# Engineering an antibody Fv against an AlpA family regulator

The target is an AlpA family transcriptional regulator from Burkholderiales, or possibly one domain of it: MDAQTQAPALHLAHTAKPVTPRDRLIRLPQVVAVVNFQKSTIYGWIKEGKFPRPIQIGRMSAWPESAVHQWVQDRIQEAQQ

The starting binder is an antibody Fv with a heavy and a light chain: VH: QVQLVQSGAEVKKPGSSVKVSCKASGGTFSNYRWSWVRQAPGQGLEWMGWIIPILDMINYAQKFQGRVIITADESSNTAYMELNSLKSEDTAVYYCAKRDVPLGQPGPPSLYEDREIWGQGTMVTVSS VL: DIVLTQTPLSLPVSLGDQASISCRSSQSLLDDFGDSLLHWYLQKPGQSPKLLIYKASNRASGVPDRFSGSGSGTDFTLKISRVEAEDLGVYFCSQRVDPSSWTFGAGTKLELK

Structure prediction before any mutation:
């Protein structure tokens, strides 16, 4: 039997050509740990378009980990300029 | 502007299978959630499953587990829904719908969360 | 499964009337951020459904401001301030809180008296 009898794994992957490093989806507690801001601040930024948008799967919000780290690096780079 | 065009109406006998196609025209393709929803005559909407090809994620409604296969072909911008072991109660209009997957991009809410495009529907009639 | 109960099932109106449609969920529809994952669709005769309101109160692109959604958690309302002929059809509420269970209300037919 095929994939119909199994739930697909939750991951961000490229099967044909990995042009970028493999990534993973992280949940809100992981995001808070990386950016070190409270949920309400992150939510406000999302609504203003200032933070990477989550992928909404059911009630779960998840982010590509690389997008969250890139946001941090962008903020660091802006502060040095 | 993106449109979803589905394959034409089909008449099937009980016990057979049907495969409905849904082709997106315009736009880039692999960043979509494709959903399949059906509507029996005079009835409400019933979700069958979804696929997000770029994430290798598939989910089926429990009612259709074991009978439905949802696939996507990124090279042709086309999603497919195959329903096996057809019964008369499977007579319905079958819709595909797509919603963009943001992949961590910032932007206004309307770019990803409120954009949902539906195909025109495919009537499948199951009769002996 | 999460059950959505719409009332009324039929809503006869005259053009220019206000209209109000209720949707009640058997379970909370809140996500991680406290948004309610309740959506409203309009299906006009002979057409596929079209998204009107997402996350209880946000109008989809191109939806006139005479449409408004309200409510949180389990009790939701769609209001149309002045019904126009193009608004006639069947309205569905919908939820996607469980990724393996996208369900719809039975529908409310908005029709002329």
């Amino acid at each position: 039997m095929d994939a119909q009898t199994q739930a697909p794994a939750l991951h961000l992957a490229h099967t044909a050509k990995p042009v970028t490093p493999r990534d993973r989806l992280i949940r809100l507690p992981q995001v808070v740990a990386v950016v070190n801001f409270q949920k309400s601040t992150i939510y406000g930024w999302i609504k203003e378009g200032k933070f990477p948008r989550p992928i909404q799967i059911g009630r779960m919000s998840a982010w590509p980990e690389s997008a969250v780290h890139q946001w941090v690096q962008d903020r660091i780079q802006e502060a040095q300029q | 502007q993106v449109q979803l065009v589905q394959s034409g109406a089909e008449v099937k006998k009980p016990g057979s299978s049907v495969k409905v196609s849904c082709k997106a025209s315009g736009g880039t393709f692999s960043n979509y959630r494709w959903s399949w929803v059906r509507q029996a005559p005079g009835q409400g909407l019933e979700w069958m499953g979804w696929i997000i090809p770029i994430l290798d994620m598939i989910n089926y409604a429990q009612k259709f587990q074991g009978r439905v296969i949802i696939t996507a072909d990124e090279s042709s911008n086309t999603a497919y829904m195959e329903l096996n072991s057809l019964k008369s109660e499977d007579t319905a209009v079958y819709y595909c719908a797509k919603r963009d997957v943001p992949l961590g991009q910032p932007g206004p809410p309307s770019l990803y969360e409120d954009r949902e495009i539906w195909g025109q529907g495919t009537m499948v009639t199951v009769s002996s | 499964d999460i059950v959505l109960t719409q009332t009324p099932l039929s809503l006869p109106v005259s053009l220019g009337d206000q209209a109000s449609i209720s949707c009640r969920s058997s379970q909370s529809l809140l996500d991680d951020f406290g948004d309610s994952l309740l959506h409203w669709y309009l299906q006009k005769p002979g057409q596929s459904p079209k998204l009107l309101i997402y996350k209880a109160s946000n109008r989809a692109s191109g939806v006139p401001d005479r449409f408004s959604g309200s409510g949180s958690g389990t009790d939701f309302t769609l209001k149309i301030s002045r019904v126009e002929a193009e608004d006639l059809g069947v309205y569905f509420c919908s939820q996607r809180v469980d990724p393996s269970s996208w369900t719809f209300g039975a529908g409310t037919k908005l029709e002329l008296k």

All structures and binding outcomes here are computed by a model, and none is measured in the laboratory. Antibody residues are marked heavy or light and numbered sequentially along each chain.

The site centres on target residues R53 to R59. Heavy CDR-H3 lies against target F51, R53 and I55, while CDR-H2 and light CDR-L3 both meet target I57. Light CDR-L1 touches target R59, forms a salt bridge with target R27 and sets a phenylalanine against a largely nonpolar patch around target Y43. Each step makes one or two swaps in the parent sequence, meaning the best design so far.

1. The first step is light D35->I / light V97->Q. The aspartate hydrogen-bonds to target Y43 and rests against it, while the valine lies on target R59 and shares a backbone hydrogen bond with it. The variant ranks far worse and is dropped. It has no reliable pose. Isoleucine cannot make the aspartate's hydrogen bond, a plausible cost, though either swap could be responsible.

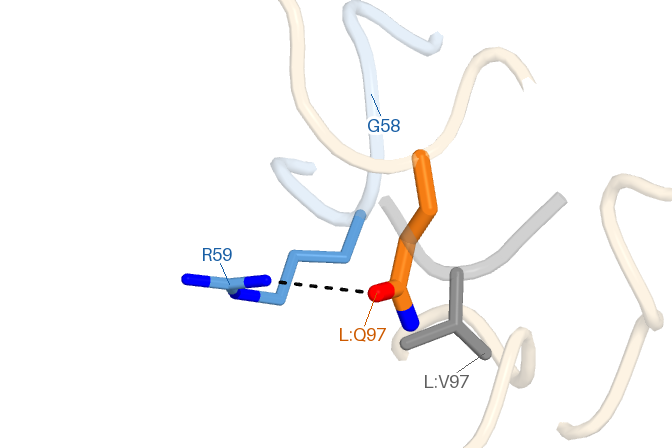
Light V97->Q near target G58 and R59, with the old side chain gray, the new one orange and target residues blue. Only one of the repeated predictions is pictured each time, with dashes for its possible hydrogen bonds; the description keeps to bonds found in a majority of the models.

2. In heavy L55->I / light F33->Y, the old leucine grazes target L12 and I55, and the old phenylalanine sits among target L28, K39, Y43, I46 and W63. The pair is inferior by the score, so the parent sequence stands. The model cannot place this variant with confidence. A hydroxyl may be unwelcome in the nonpolar patch, but its effect is not isolated.

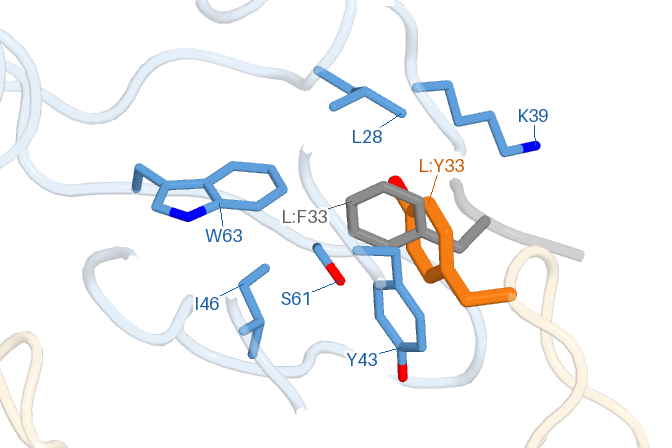
Light F33->Y among target L28, K39, Y43, I46 and W63.

3. Heavy Y112->F removes the hydroxyl from a CDR-H3 ring that lies against target R53. The modelled interaction gets stronger, and the swap enters the parent sequence. The phenylalanine only brushes target R53, so the contacts do not explain the gain. Perhaps a wholly nonpolar side chain suits this part of the loop.

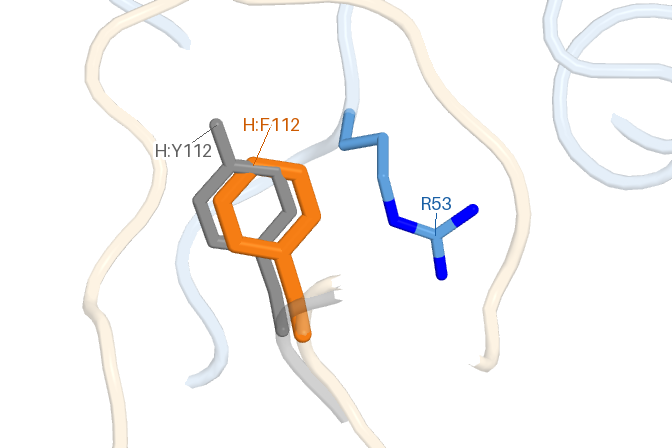
Heavy Y112->F beside target R53.

4. Next comes light S28->T / light P99->Y. The serine skims target R59, and the proline fits against target I57 and G58. This design ranks worse and is set aside. The Fv adopts a different pose, with the tyrosine on target I55 and the threonine lacking any steady contact. A large ring probably cannot occupy the compact proline's place, although the threonine may contribute.

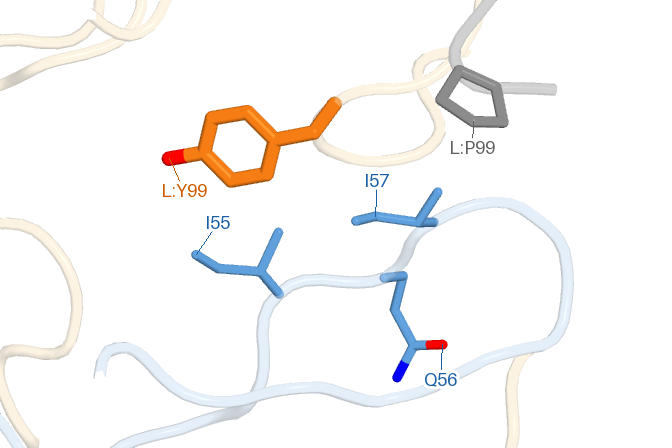
Light P99->Y near target I55, Q56 and I57, with the old binder laid onto the new pose.

5. Heavy P102->W / heavy G107->Q enlarges two CDR-H3 residues. The proline rests on target R53, and the glycine now lightly touches target G49 and R53. Together the swaps are expected to reduce affinity greatly, and neither is kept. No dependable pose emerges. Proline and glycine both influence backbone shape, so replacing them may distort the loop as well as crowd it.

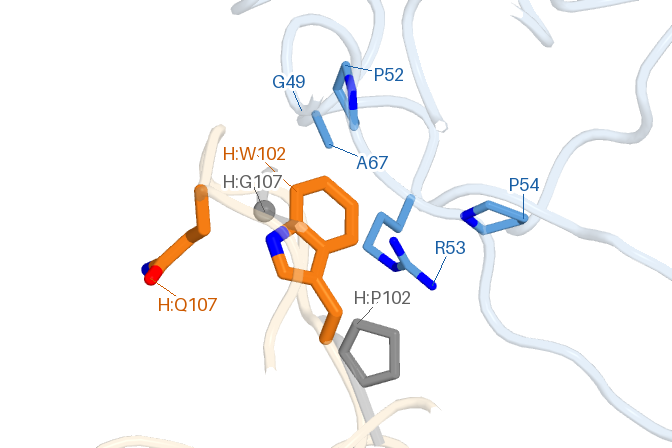
Heavy P102->W / heavy G107->Q near target G49, P52, R53 and P54.

6. Heavy I52->F / heavy P102->K alters an isoleucine just within reach of target I57 and the same proline on target R53. By the score the result is far inferior, and it is discarded. The phenylalanine and heavy Y32 meet target I55, but heavy V101 loses it, and the lysine finds no lasting partner. A positive charge beside the target's arginine is one likely penalty.

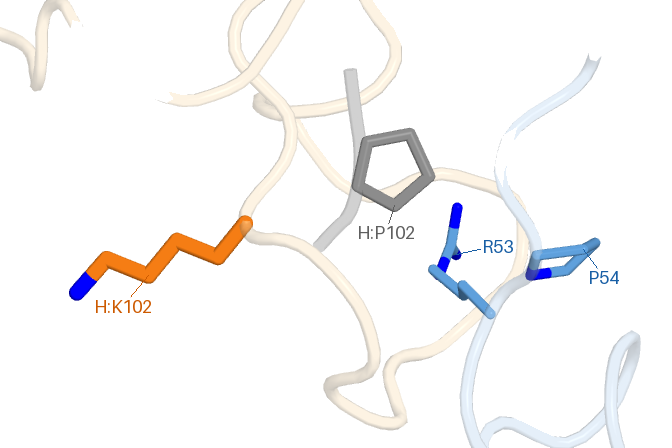
Heavy P102->K near target R53 and P54.

7. Light L30->H changes a residue whose backbone hydrogen-bonds to target R59. The ranking is about the same, and leucine stays. Histidine keeps that bond, and the backbone of light S28 adds one to the same arginine. A contact made through the main chain presumably leaves some freedom in the side chain.

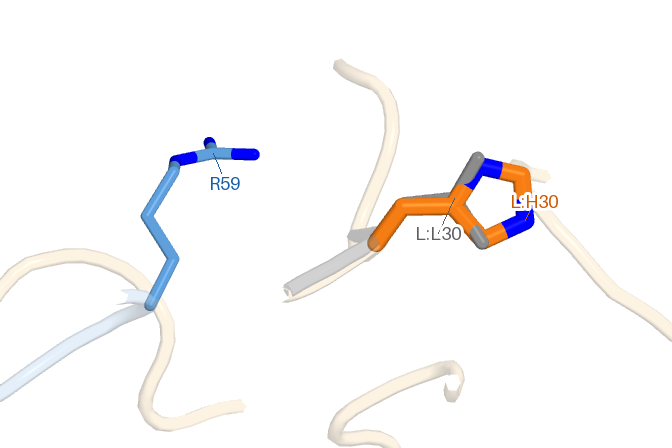
Light L30->H beside target R59, with the old binder laid onto the new pose.

8. Light D31->Y puts an aromatic ring in place of an aspartate lying against target R59. The modelled interaction gets much weaker, and the parent sequence is retained. The pose is too uncertain to read, but a small acid plausibly suits the neighbouring arginine better than a bulky neutral ring does.

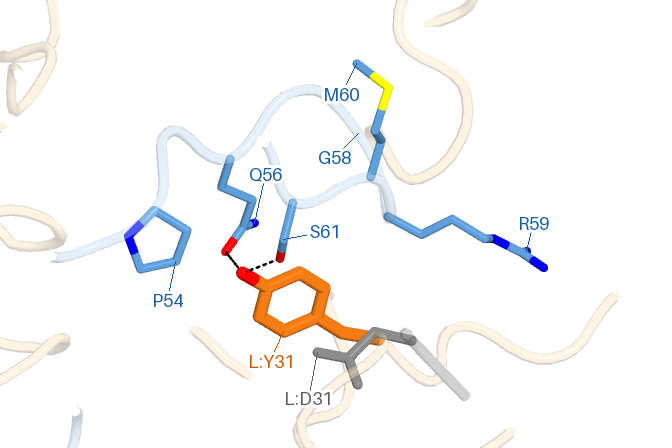
Light D31->Y near target Q56, G58, R59 and S61.

9. Light D31->T / light P99->H revisits the aspartate on target R59 and the proline on target I57 and G58. The combination ranks far worse and is not carried forward. With no trustworthy pose, lost charge in CDR-L1 and lost rigidity in CDR-L3 both remain possible causes.

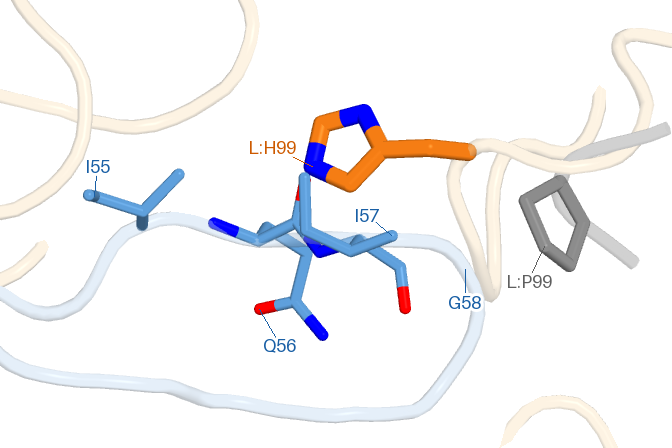
Light P99->H near target I55 to G58, with the variant laid onto the earlier design's pose.

10. Heavy F112->L exchanges the ring that brushes target R53 for an aliphatic side chain. The two designs are about level by the score, so phenylalanine remains. Leucine settles against target R53, and the backbone of heavy Q105 gains a hydrogen bond to that residue. Taken with step 3, this suggests that nonpolar character matters more here than aromaticity.

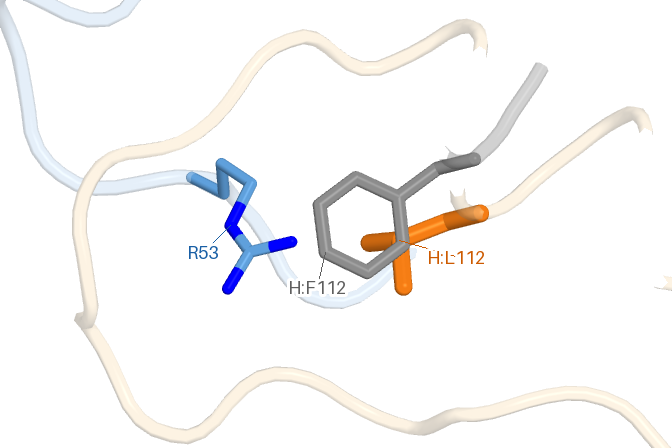
Heavy F112->L beside target R53.

11. Heavy P106->I / light R96->K replaces two residues with only glancing contacts: the proline with target G49, F51, P52 and R53, and the arginine with target G58 and R59. The variant is superior by the score, and both swaps join the parent sequence. Isoleucine presses against target K50, F51 and P52, while lysine merely grazes target G58. Fuller hydrophobic contact is an appealing explanation, but neither swap is tested alone.

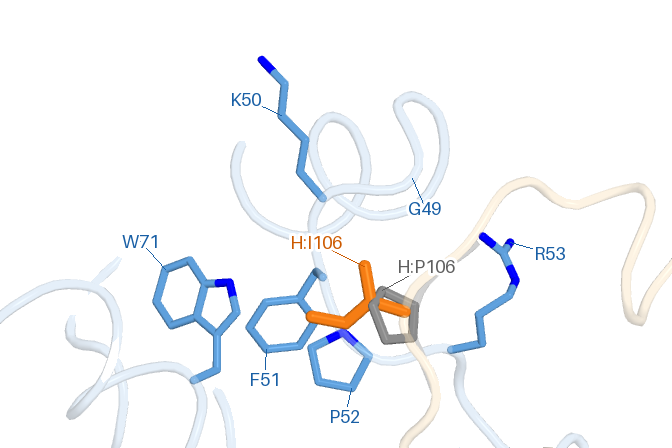
Heavy P106->I near target K50, F51, P52 and W71.

12. In heavy I52->F / light F33->L, the isoleucine currently has no steady target contact, and the light-chain ring touches target L28, K39, Y43, I46 and W63. The change is expected to reduce affinity and is rejected. The new heavy-chain ring skims target I55. Leucine reaches target L28, Y43 and S61 but loses K39, I46 and W63, even as light S28 and D32 gain contacts. It may underfill the patch, though the heavy-chain swap also appeared in the losing pair of step 6.

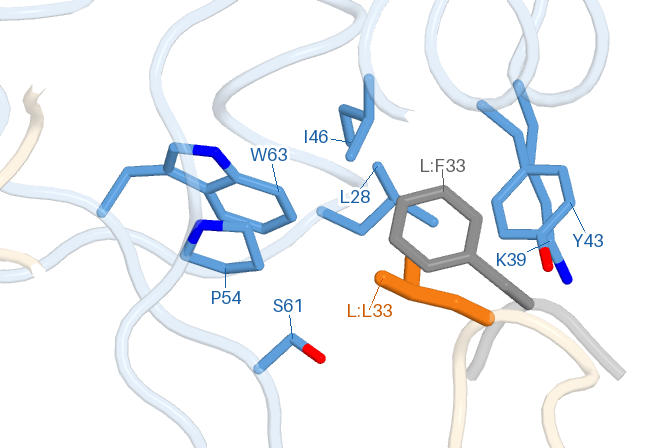
Light F33->L among target L28, K39, Y43, I46, S61 and W63.

13. Heavy G104->E / light L37->E introduces two acids. The glycine passes close to target P52, P64 and A67, and the leucine leans on target Q56. This variant ranks far worse, leaving the parent sequence unchanged. The model finds no convincing pose. Either carboxylate might be shielded from water without a positive partner, and the glycine's position may offer little room.

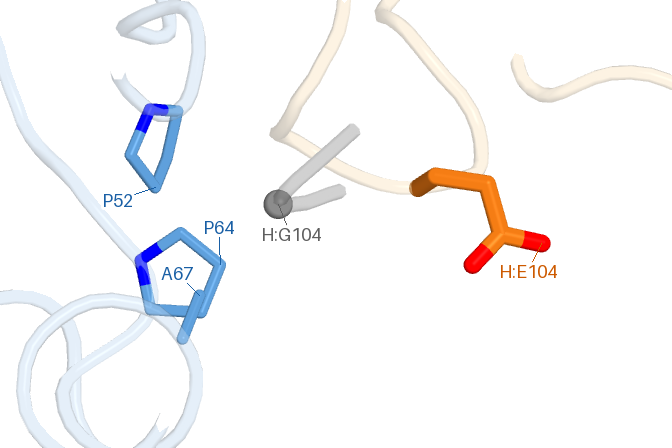
Heavy G104->E near target P52, P64 and A67, with the variant laid onto the earlier design's pose.

14. The next swaps are heavy P102->T / light D32->E. The proline rests on target R53. The aspartate hydrogen-bonds through its backbone to target K39 and R59 and through its side chain to the backbone of target S61, but no longer shows its initial salt bridge to target R27. The modelled interaction gets stronger, and both swaps are adopted. Threonine keeps the R53 contact and hydrogen-bonds to the target backbone at P54 and I55. Glutamate keeps the aspartate's bonds, restores the salt bridge and lies against target L28 and M60. Heavy I52 and L103 also close on target I55, the latter reaching target P64 too. Unlike proline, threonine offers a backbone NH and a hydroxyl, without the bulk of tryptophan or the charge of lysine, and glutamate adds reach. Either or both may account for the gain.

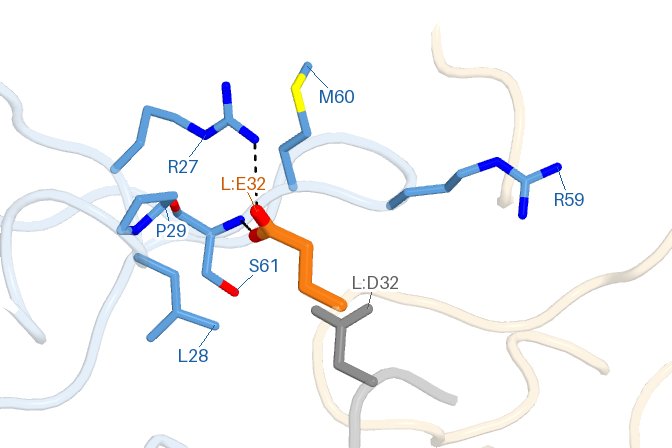
Light D32->E near target R27, L28, R59, M60 and S61.

15. Light D31->W / light D35->N removes two CDR-L1 charges. The first aspartate now hydrogen-bonds to target Q56 as well as touching target R59, and the second bonds to and rests on target Y43. A large reduction in affinity is predicted, and both aspartates stay. No pose is credible. Tryptophan may repeat the problem seen with tyrosine in step 8, so asparagine cannot be judged separately.

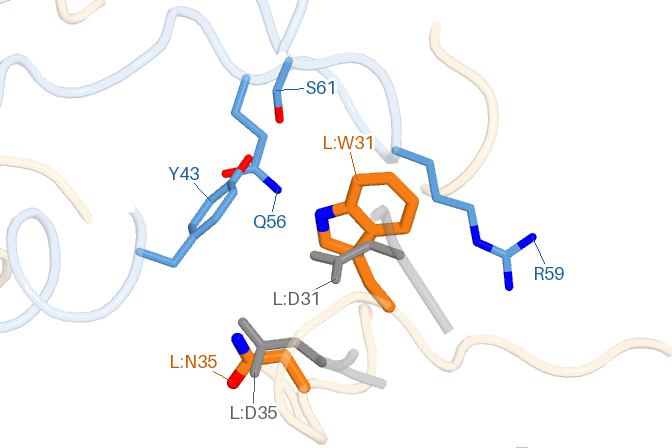
Light D31->W / light D35->N near target Y43, Q56, R59 and S61.

16. Light D31->Q substitutes a longer, neutral amide for the aspartate that engages target Q56 and R59. It is far inferior by the score and is dropped. Glutamine still touches target R59 but loses the bond to target Q56. Heavy W50, heavy I52 and light S28 also lose their contacts with target I57, I55 and R59 respectively. The short acid seems to help seat the whole Fv, which fits every replacement tried here.

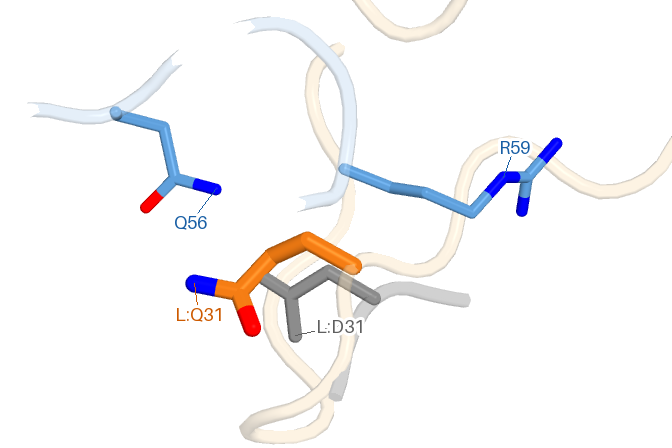
Light D31->Q beside target Q56 and R59.

17. Heavy M57->V / heavy G107->T shortens a methionine lying on target I57 and adds a side chain to a glycine that grazes target G49. The design ranks far worse and is not kept. Valine makes no steady contact. Threonine meets target R53 and heavy P109 meets target E48, while heavy T102 loses its backbone bond to target I55. Lost reach in CDR-H2 and a shifted CDR-H3 could each contribute.

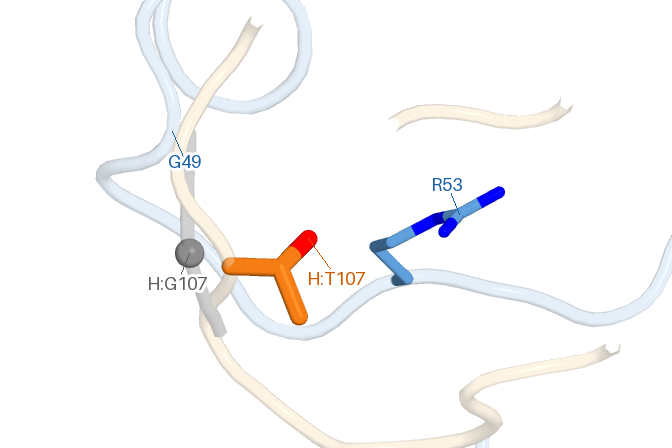
Heavy G107->T near target G49 and R53.

18. Heavy I106->L moves the branch point of the side chain covering target K50, F51 and P52. Predicted affinity is essentially unchanged, and isoleucine is retained. Leucine holds target F51 and P52 but gives up K50, while heavy P109 picks up target R53. This surface appears to accept either aliphatic shape.

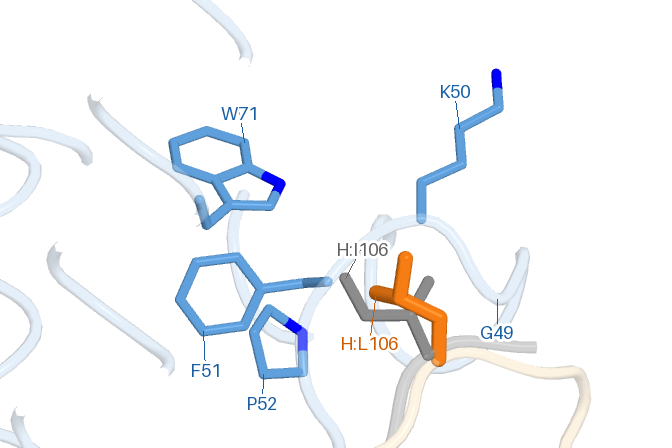
Heavy I106->L near target K50, F51, P52 and W71.

The best design carries heavy P102->T / heavy P106->I / heavy Y112->F / light D32->E / light R96->K. It ranks far better than the start, and its interface is predicted with confidence.

Its sequence is: VH: QVQLVQSGAEVKKPGSSVKVSCKASGGTFSNYRWSWVRQAPGQGLEWMGWIIPILDMINYAQKFQGRVIITADESSNTAYMELNSLKSEDTAVYYCAKRDVTLGQIGPPSLFEDREIWGQGTMVTVSS VL: DIVLTQTPLSLPVSLGDQASISCRSSQSLLDEFGDSLLHWYLQKPGQSPKLLIYKASNRASGVPDRFSGSGSGTDFTLKISRVEAEDLGVYFCSQKVDPSSWTFGAGTKLELK

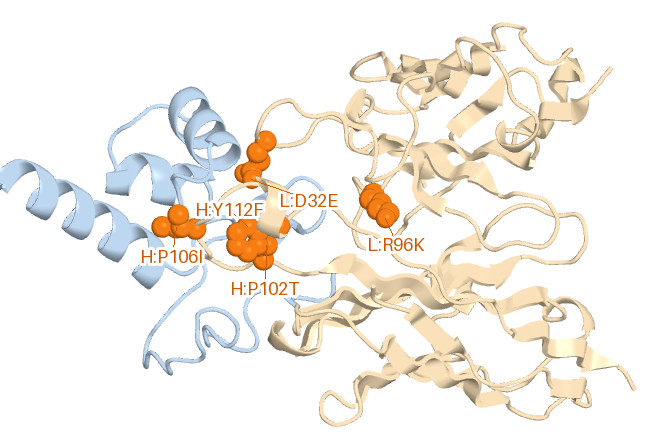
The final complex, with the target pale blue, the binder pale orange and side chains that differ from the start as orange spheres.

The predictions favor a binder that follows the target from R53 to S61, combining hydrogen bonds to its backbone with nonpolar cover for its side chains. Heavy R33, T102, G104 and Q105 and light E32 and V97 supply those bonds. Heavy I52, L55, V101 and L103 surround target I55, while heavy W50, heavy M57 and light P99 cover target I57.

In CDR-L1, the clearest preference is for aspartate at light 31, next to target Q56 and R59. Paired swaps also point, less firmly, to glutamate at light 32 to reach target R27, phenylalanine at light 33 to fill the nonpolar patch, and aspartate at light 35 for target Y43. In CDR-H3, the favored pattern is a small hydrogen-bonding residue at heavy 102, isoleucine or leucine at heavy 106, and phenylalanine or leucine at heavy 112.

The main thing to avoid is replacing light D31 with a larger, neutral residue. On the evidence of paired swaps, the predictions also disfavor aromatic rings at heavy 52 and light 99, bulk or positive charge at heavy 102, a shorter side chain at heavy 57, an acid at light 37, and added side chains at heavy G104 and G107.